# Mutating a minibinder against a Cytophagales outer membrane protein

The target is an outer membrane protein from Cytophagales that contains a beta-barrel domain. The site spans several beta strands and adjoining loops, and the binder is a helical miniprotein of 88 residues.

Target sequence: MKKILVLLTFVVGLTTTGYSQFIKQGTILGGGSFEFRSHKDGDSDIKRSGVSLMPWAGYLVIDNFVAGALLGVSTGTVKGPSTKFTDTQVMFGPVARYYMDNGLFGHGQFAFGSSKNKQESGGFSSETKSSVSELRLGVGYAARISDTVLFEPVAGFLSESNKDKTSNVKNTESGFFLMAGFTIFFHSTN

Starting binder sequence: SEERRRRRALIRRNIKAAEVKIDFAEELNKAKPDPDLEELIKNNKEAVEKLEELLEEEDDEELAEKLEKEYKELVRRNQKLFRKIMRG

The two are predicted to dock like this:
Amino acid sequence: MKKILVLLTFVVGLTTTGYSQFIKQGTILGGGSFEFRSHKDGDSDIKRSGVSLMPWAGYLVIDNFVAGALLGVSTGTVKGPSTKFTDTQVMFGPVARYYMDNGLFGHGQFAFGSSKNKQESGGFSSETKSSVSELRLGVGYAARISDTVLFEPVAGFLSESNKDKTSNVKNTESGFFLMAGFTIFFHSTN
Amino acid sequence: SEERRRRRALIRRNIKAAEVKIDFAEELNKAKPDPDLEELIKNNKEAVEKLEELLEEEDDEELAEKLEKEYKELVRRNQKLFRKIMRG
């Protein structure tokens, strides 16, 4: 508890200056997150691995207000002794942010795309394709860690819908999210 | 009719798909027991029963509609369970 609070205070302290430079009209933002995982579930023979990439880019169309786009690509596997599950997902869509002078920002993103998963057991397989959409709305903080790089935790509300293309069954899930990424900014000349 | 044959073929394919899902979940549950996997297995077995009854009673339109609705609800619940399980 205290170590987490001290870290948050330190991050906020480092990032309270210089925000006016990147929130001016014409600034280009680029960022994203990358994840690679590979591990074994405890003492079991279940192995999990995955790759996830979520780059985004944006532009300050007017002071404080960013419009941009994201691309999300992920693939993962879960393997048992005689089983394998593979999931692949591709999504893209708009991003909008409003940065305040103190480093806080509002964040909205909407993405849509498709996923494909395959379950294999005993020489047989079942494949499912889905249409996916996702809305995220939240609040973040732009913690400046260098002259041009921001660390941006974001927390908020997530709503995800998917529709199985074979059964036409639609599921909607919602909840809280916490994410973080890095953002690089450039001020456009001319 | 050709449309009836296509519907019955789709139902049979869905039964086979559910059987693969049951076997997948049973093998994974043997490796690491999980109450969510047990519920997934139960729901898929019930889904197969609904589809088998649908093949037998497809001419009873009211019963067929009820069975299809019950099947889709089981599929919806199982999709949620499956995502939870695969996230770890």

All structures and outcomes here are computed rather than measured. Each trial mutates the running best, and residues belong to the binder unless identified as the target's.

## Trial 1: A17K, L28F, M86Y

Problem: What happens when A17K and L28F enlarge side chains on helix 1, and M86Y adds a ring to helix 3?

Solution: The variant comes out far behind in the prediction. Originally, Ala17 grazes target Ser126, Leu28 rests on target Ile46, and Met86 meets target Val78 and Phe85, with a backbone hydrogen bond to target Arg48. The variant cannot be placed reliably. Crowding is plausible, but no single mutation can be blamed.

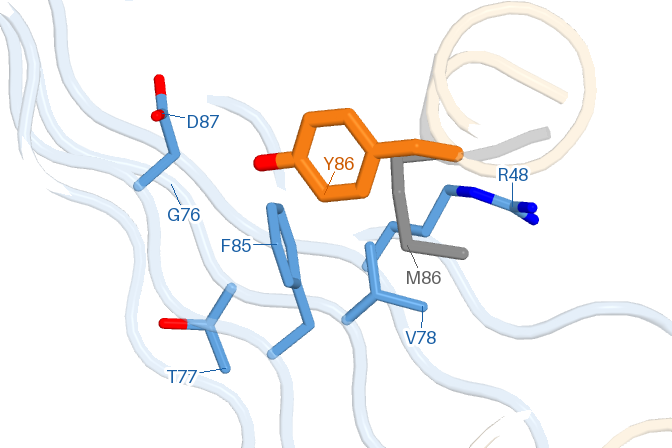
M86Y near target Arg48, Val78 and Phe85, with the old side chain gray, the new one orange and target residues blue. The close-ups each come from a single predicted structure, whose polar contacts are dashed; the text follows the consensus of the predictions, so the two can differ.

## Trial 2: K32Y, R83E

Problem: How does the binder fare with K32Y in a loop and the charge reversal R83E on helix 3?

Solution: It is much less likely to bind, by the model, and has no dependable pose. Beforehand, Lys32 touches target Ser44, while Arg83 hydrogen-bonds to target Asn162 and forms a salt bridge with target Glu173. Glutamate could turn that attraction into repulsion, though K32Y may also contribute.

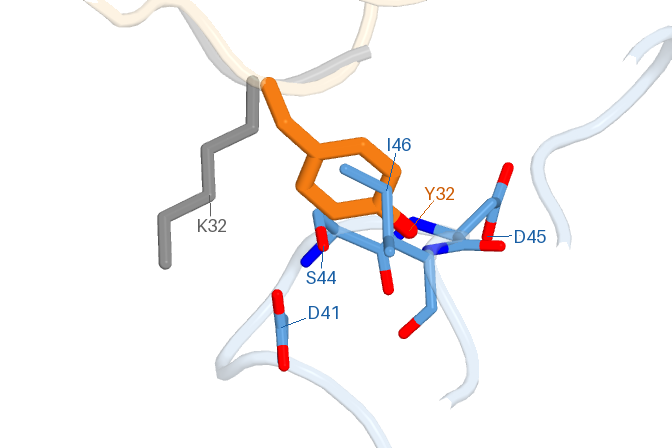
K32Y, overlaid on the earlier design's pose, near target Asp41, Ser44, Asp45 and Ile46.

## Trial 3: A17H

Problem: What does A17H, exchanging a methyl side chain for a polar ring on helix 1, do alone?

Solution: It is predicted to be helpful. Alanine scarcely reaches target Ser126, whereas histidine lies against it and forms a hydrogen bond. The longer reach and ring nitrogens probably suit this small polar partner. A17H joins the running best.

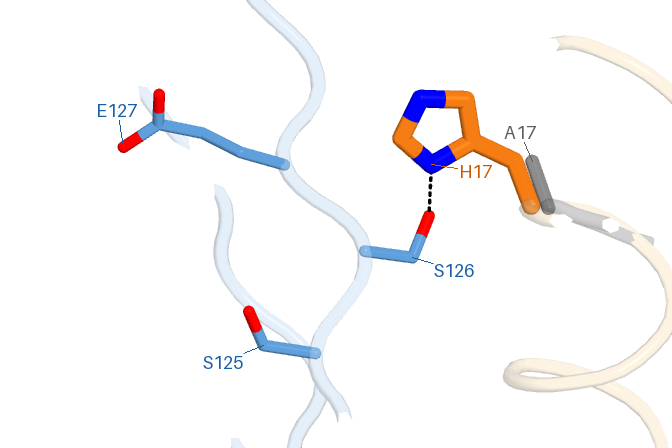
A17H beside target Ser125, Ser126 and Glu127.

## Trial 4: V20H, R76M

Problem: V20H adds polarity to helix 1, and R76M removes a charge from helix 3. What follows?

Solution: The pair is expected to reduce affinity sharply. In the running best, Val20 sits against target Phe124, Ser125 and Ser126, and Arg76 touches target Val169, with a backbone hydrogen bond to target Asn171. Histidine may suit valine's niche poorly, but the mutations are not separated and no trustworthy complex emerges.

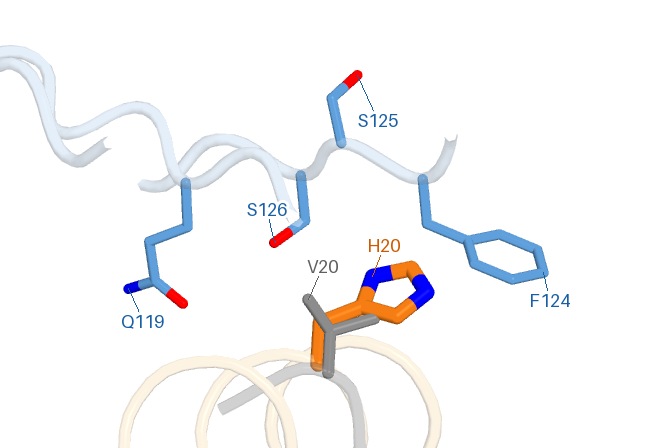
V20H with target Gln119, Phe124, Ser125 and Ser126.

## Trial 5: R13F

Problem: What is the effect of R13F, which trades a charge for an aromatic ring on helix 1?

Solution: The prediction puts it far behind. Arg13 has no lasting contact, while Phe13 reaches target Phe124 and Ser126. Lys16 also gains target Phe124, and His17 gains a hydrogen bond to target Gln119. However, His17 and Val20 stop packing against target Ser126, and Val20 also leaves target Ser125. The ring may displace the helix from a better arrangement, so new contacts need not mean improvement.

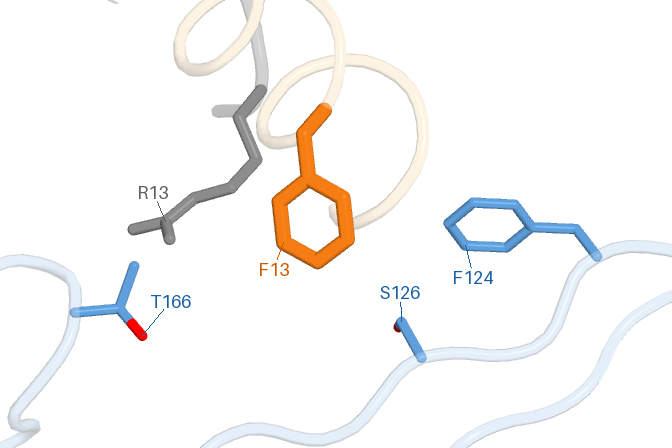
R13F with target Phe124, Ser126 and Thr166.

## Trial 6: R13Q, K72H, K80H

Problem: What comes of lowering positive charge through R13Q on helix 1 and K72H and K80H on helix 3?

Solution: The combination is predicted to be very harmful. Arg13 has no stable partner to lose, but Lys72 lies against target Val169 and Lys80 against target Asn171. Histidine may lack the flexible reach these contacts require, although the variant yields no reliable pose in which to check.

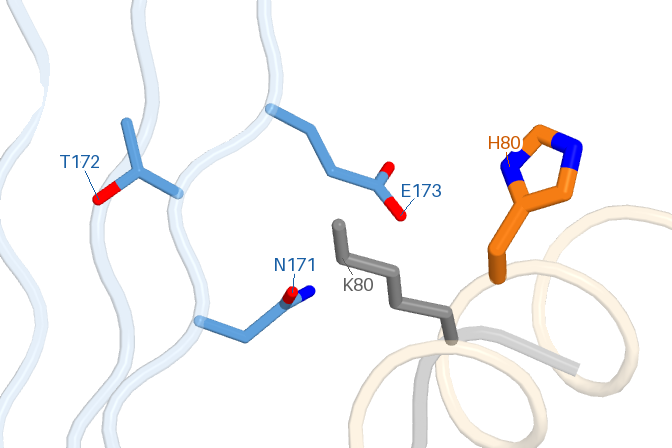
K80H near target Asn171, Thr172 and Glu173.

## Trial 7: D23Q, R76K, K80H

Problem: How does D23Q on helix 1 perform alongside R76K and K80H on helix 3?

Solution: This design comes out behind in the prediction. Gln23 still touches target Ser121 but loses aspartate's hydrogen bond. Lys76 contacts target Val169 and Asn171 without the earlier backbone bond. His80 exchanges packing on target Asn171 for a hydrogen bond to target Glu173, and Lys21 reaches target Gln119. The gains apparently fail to cover the losses.

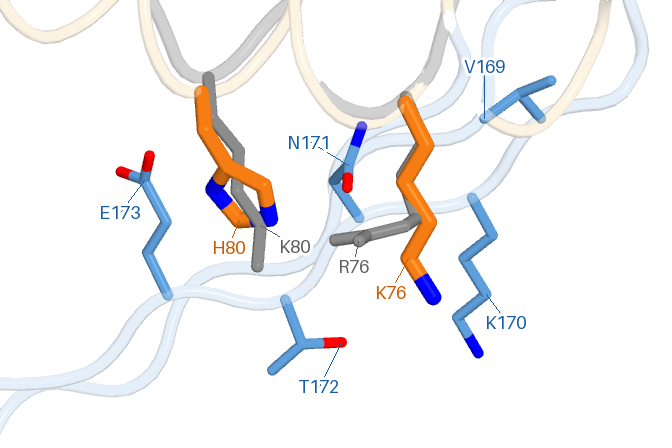
R76K and K80H along target Val169 through Glu173.

## Trial 8: D23N, E27L, K80Y

Problem: D23N and E27L remove acids from helix 1, while K80Y adds a ring to helix 3. What results?

Solution: Binding becomes less likely, by the model. Asn23 retains the hydrogen bond to target Ser121, and Leu27 still meets target Thr83. Tyr80, however, only skims target Asn171, where lysine packed, and His17 loses its packing against target Ser126. This looser fit may explain the decline.

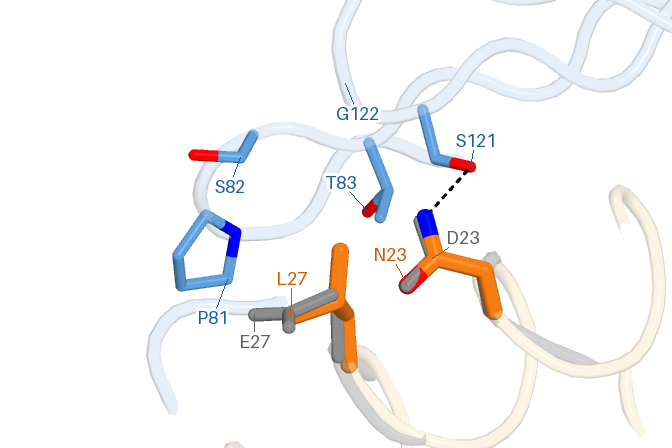
E27L and D23N with target Pro81, Ser82, Thr83 and Ser121.

## Trial 9: K16F, V20L

Problem: What happens when K16F and V20L add hydrophobic bulk one turn apart on helix 1?

Solution: Together they are expected to enhance affinity. Lys16 has no consistent partner, but Phe16 lies against target Phe124 and Ser126. Leu20 keeps valine's contacts and adds target Gln119. His17, Phe24 and Glu27 gain target Thr128, Val78 and Gly80, respectively, while Phe82 loses target Gln119.

In contrast to trial 5, a ring reaches target Phe124 while positions 17 and 20 keep their packing, which may be the crucial difference. Both mutations are carried forward and share the credit.

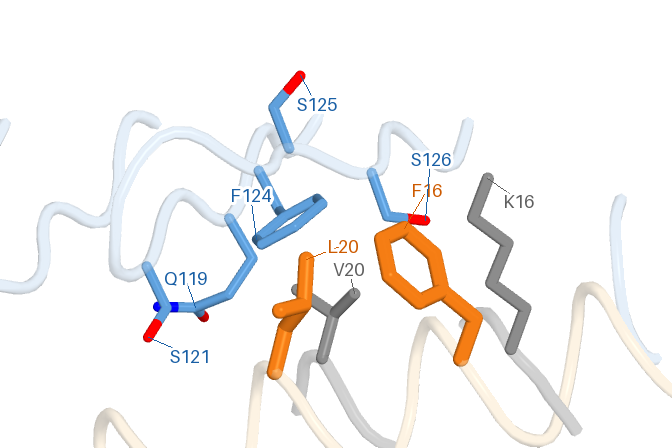
V20L and K16F with target Gln119, Phe124, Ser125 and Ser126.

## Trial 10: L28K

Problem: How does the binder respond to a positive charge from L28K, late in helix 1?

Solution: A large reduction in affinity is expected, and no convincing pose remains. Leu28 rests against target Ile46, a pairing of hydrocarbon side chains. Lysine probably disrupts it because its charged tip is costly to remove from water. Here the effect belongs to one mutation.

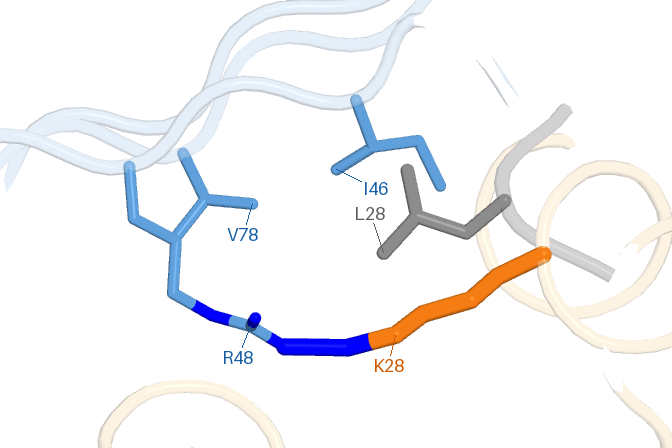
L28K near target Ile46, Arg48 and Val78.

## Trial 11: F24S, E27D, L28I

Problem: On helix 1, F24S and E27D shorten side chains and L28I moves a branch. How does this compare?

Solution: It falls behind in the prediction. Ser24 keeps target Thr83 and Phe85 but loses the ring's contacts with target Val78 and Gln119. Glu27 by now hydrogen-bonds to target Ser82 and Thr83; aspartate preserves those bonds but no longer reaches target Gly80 and Pro81. Asp23 also loses its bond to target Ser121. Ile28 keeps target Ile46 and adds target Phe85, but this and other gains seem not to offset the shorter reach.

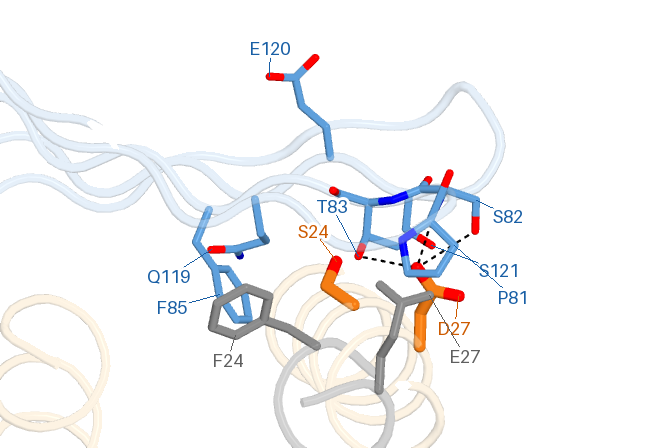
E27D and F24S with target Ser82, Thr83, Phe85 and Gln119.

## Trial 12: A31Q, Q79M, F82M

Problem: What do A31Q at the end of helix 1 and Q79M and F82M on helix 3 do together?

Solution: They come out ahead in the prediction. Gln31 keeps alanine's contact with target Ile46, adds target Pro81 and hydrogen-bonds to the backbone of target Asp45. Met79 trades a hydrogen bond to target Asn171 for packing across target Asn162, Asp164, Val169 and Asn171. Met82, like phenylalanine, touches target Phe85.

Elsewhere, Lys21 gains a hydrogen bond to target Gln119 and Met86 spreads onto target Gly76 and Thr77, while Arg76 loses its backbone bond. Flexible side chains may follow this surface more closely, though no mutation is isolated. All three enter the running best.

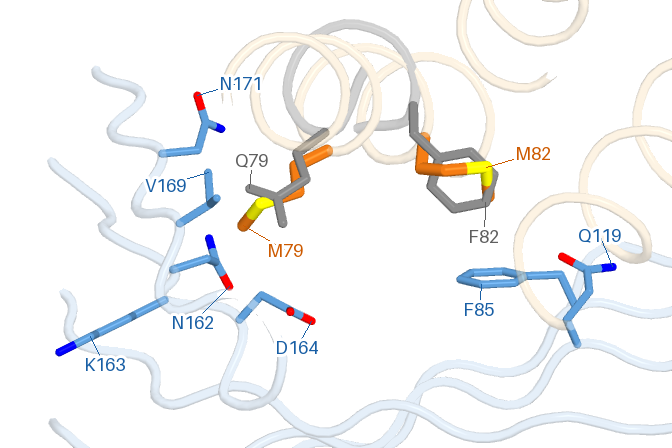
Q79M and F82M with target Phe85, Asn162, Asp164, Val169 and Asn171.

## Trial 13: D23N, F24L, L28I

Problem: What follows when D23N removes a charge and F24L and L28I reshape hydrophobic side chains on helix 1?

Solution: By the model, binding is far less likely. Position 23 goes from marginal contact to nothing steady. Leu24 loses target Val78 and Lys84 while gaining target Glu120 and Ser121, and Ile28 again adds target Phe85. Lys32 gains a salt bridge to target Asp41, but Phe16, His17 and Lys21 each lose an interaction, suggesting that helix 1 sits less well.

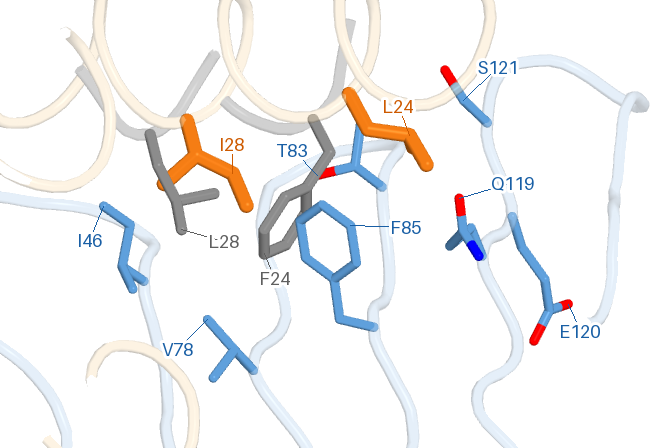
F24L and L28I with target Ile46, Val78, Phe85 and Gln119.

## Trial 14: K21W, M82F, R83H

Problem: How do rings fare when introduced by K21W on helix 1 and by the reversion M82F plus R83H on helix 3?

Solution: The set is predicted to be strongly harmful. Lys21 hydrogen-bonds to target Gln119; Trp21 makes a backbone bond there and also touches target Phe85. Phe82 keeps target Phe85 and adds target Asp87 and Asn117. His83, though, only brushes target Glu160 and Glu173, which form salt bridges with arginine. Losing that charge pairing is a plausible cause, consistent with trial 2, but neither trial isolates it.

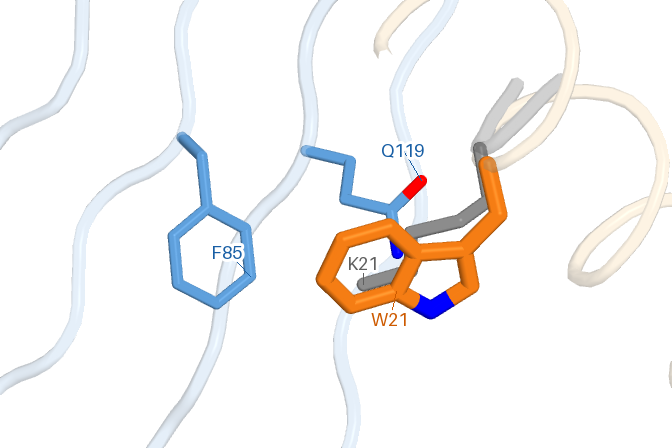
K21W beside target Phe85 and Gln119.

## Trial 15: F24L, E27H, K72M

Problem: Where do F24L and E27H on helix 1, with K72M on helix 3, leave the design?

Solution: It lands far behind in the prediction. Leu24 holds only target Phe85 and Gln119. His27 touches target Thr83 but loses glutamate's hydrogen bonds, while Met72 preserves contact with target Val169. Despite some new contacts along helix 1, Arg83 loses its bridge to target Glu160 and Met86 its backbone bond to target Arg48. Thinner packing and lost polar bonds probably both matter.

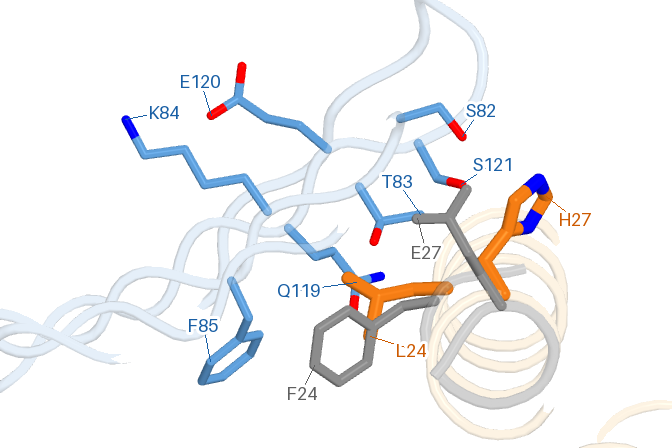
F24L and E27H with target Ser82, Thr83, Phe85 and Gln119.

## The final design and the target's preferences

The overall best carries K16F, A17H, V20L, A31Q, Q79M and F82M. It comes out far ahead of the start in the prediction, with a confidently modelled interface.

Final binder sequence: SEERRRRRALIRRNIFHAELKIDFAEELNKQKPDPDLEELIKNNKEAVEKLEELLEEEDDEELAEKLEKEYKELVRRNMKLMRKIMRG

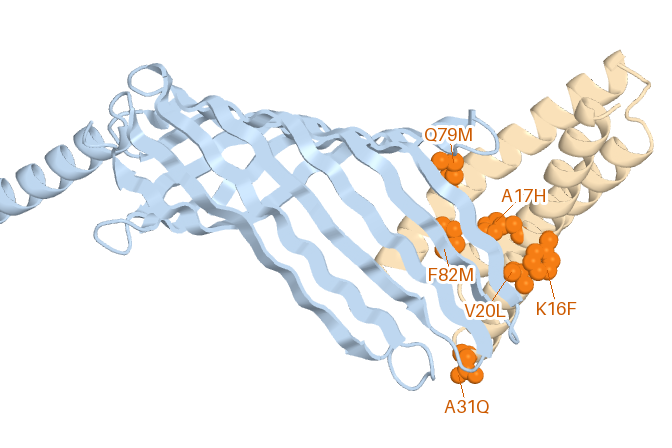
The whole final complex, with the target pale blue, the binder pale orange and side chains that differ from the start as orange spheres.

On helix 1, the predictions favor hydrophobic Phe16 and Leu20 against target Phe124, with His17 hydrogen-bonding to target Ser126. They also favor aromatic Phe24 spanning target Val78 and Phe85, long acidic Glu27 at target Ser82 and Thr83, nonpolar Leu28 on target Ile46, and polar Gln31 reaching the target's backbone. On helix 3, they favor flexible methionines at 79, 82 and 86, and positive Arg83 facing target Glu160 and Glu173.

The clearest things to avoid are lysine at 28 and phenylalanine at 13, each tested alone. Shrinking Phe24 or replacing Glu27 or Arg83 is also disfavored in the predictions, though that evidence comes only from combined mutations.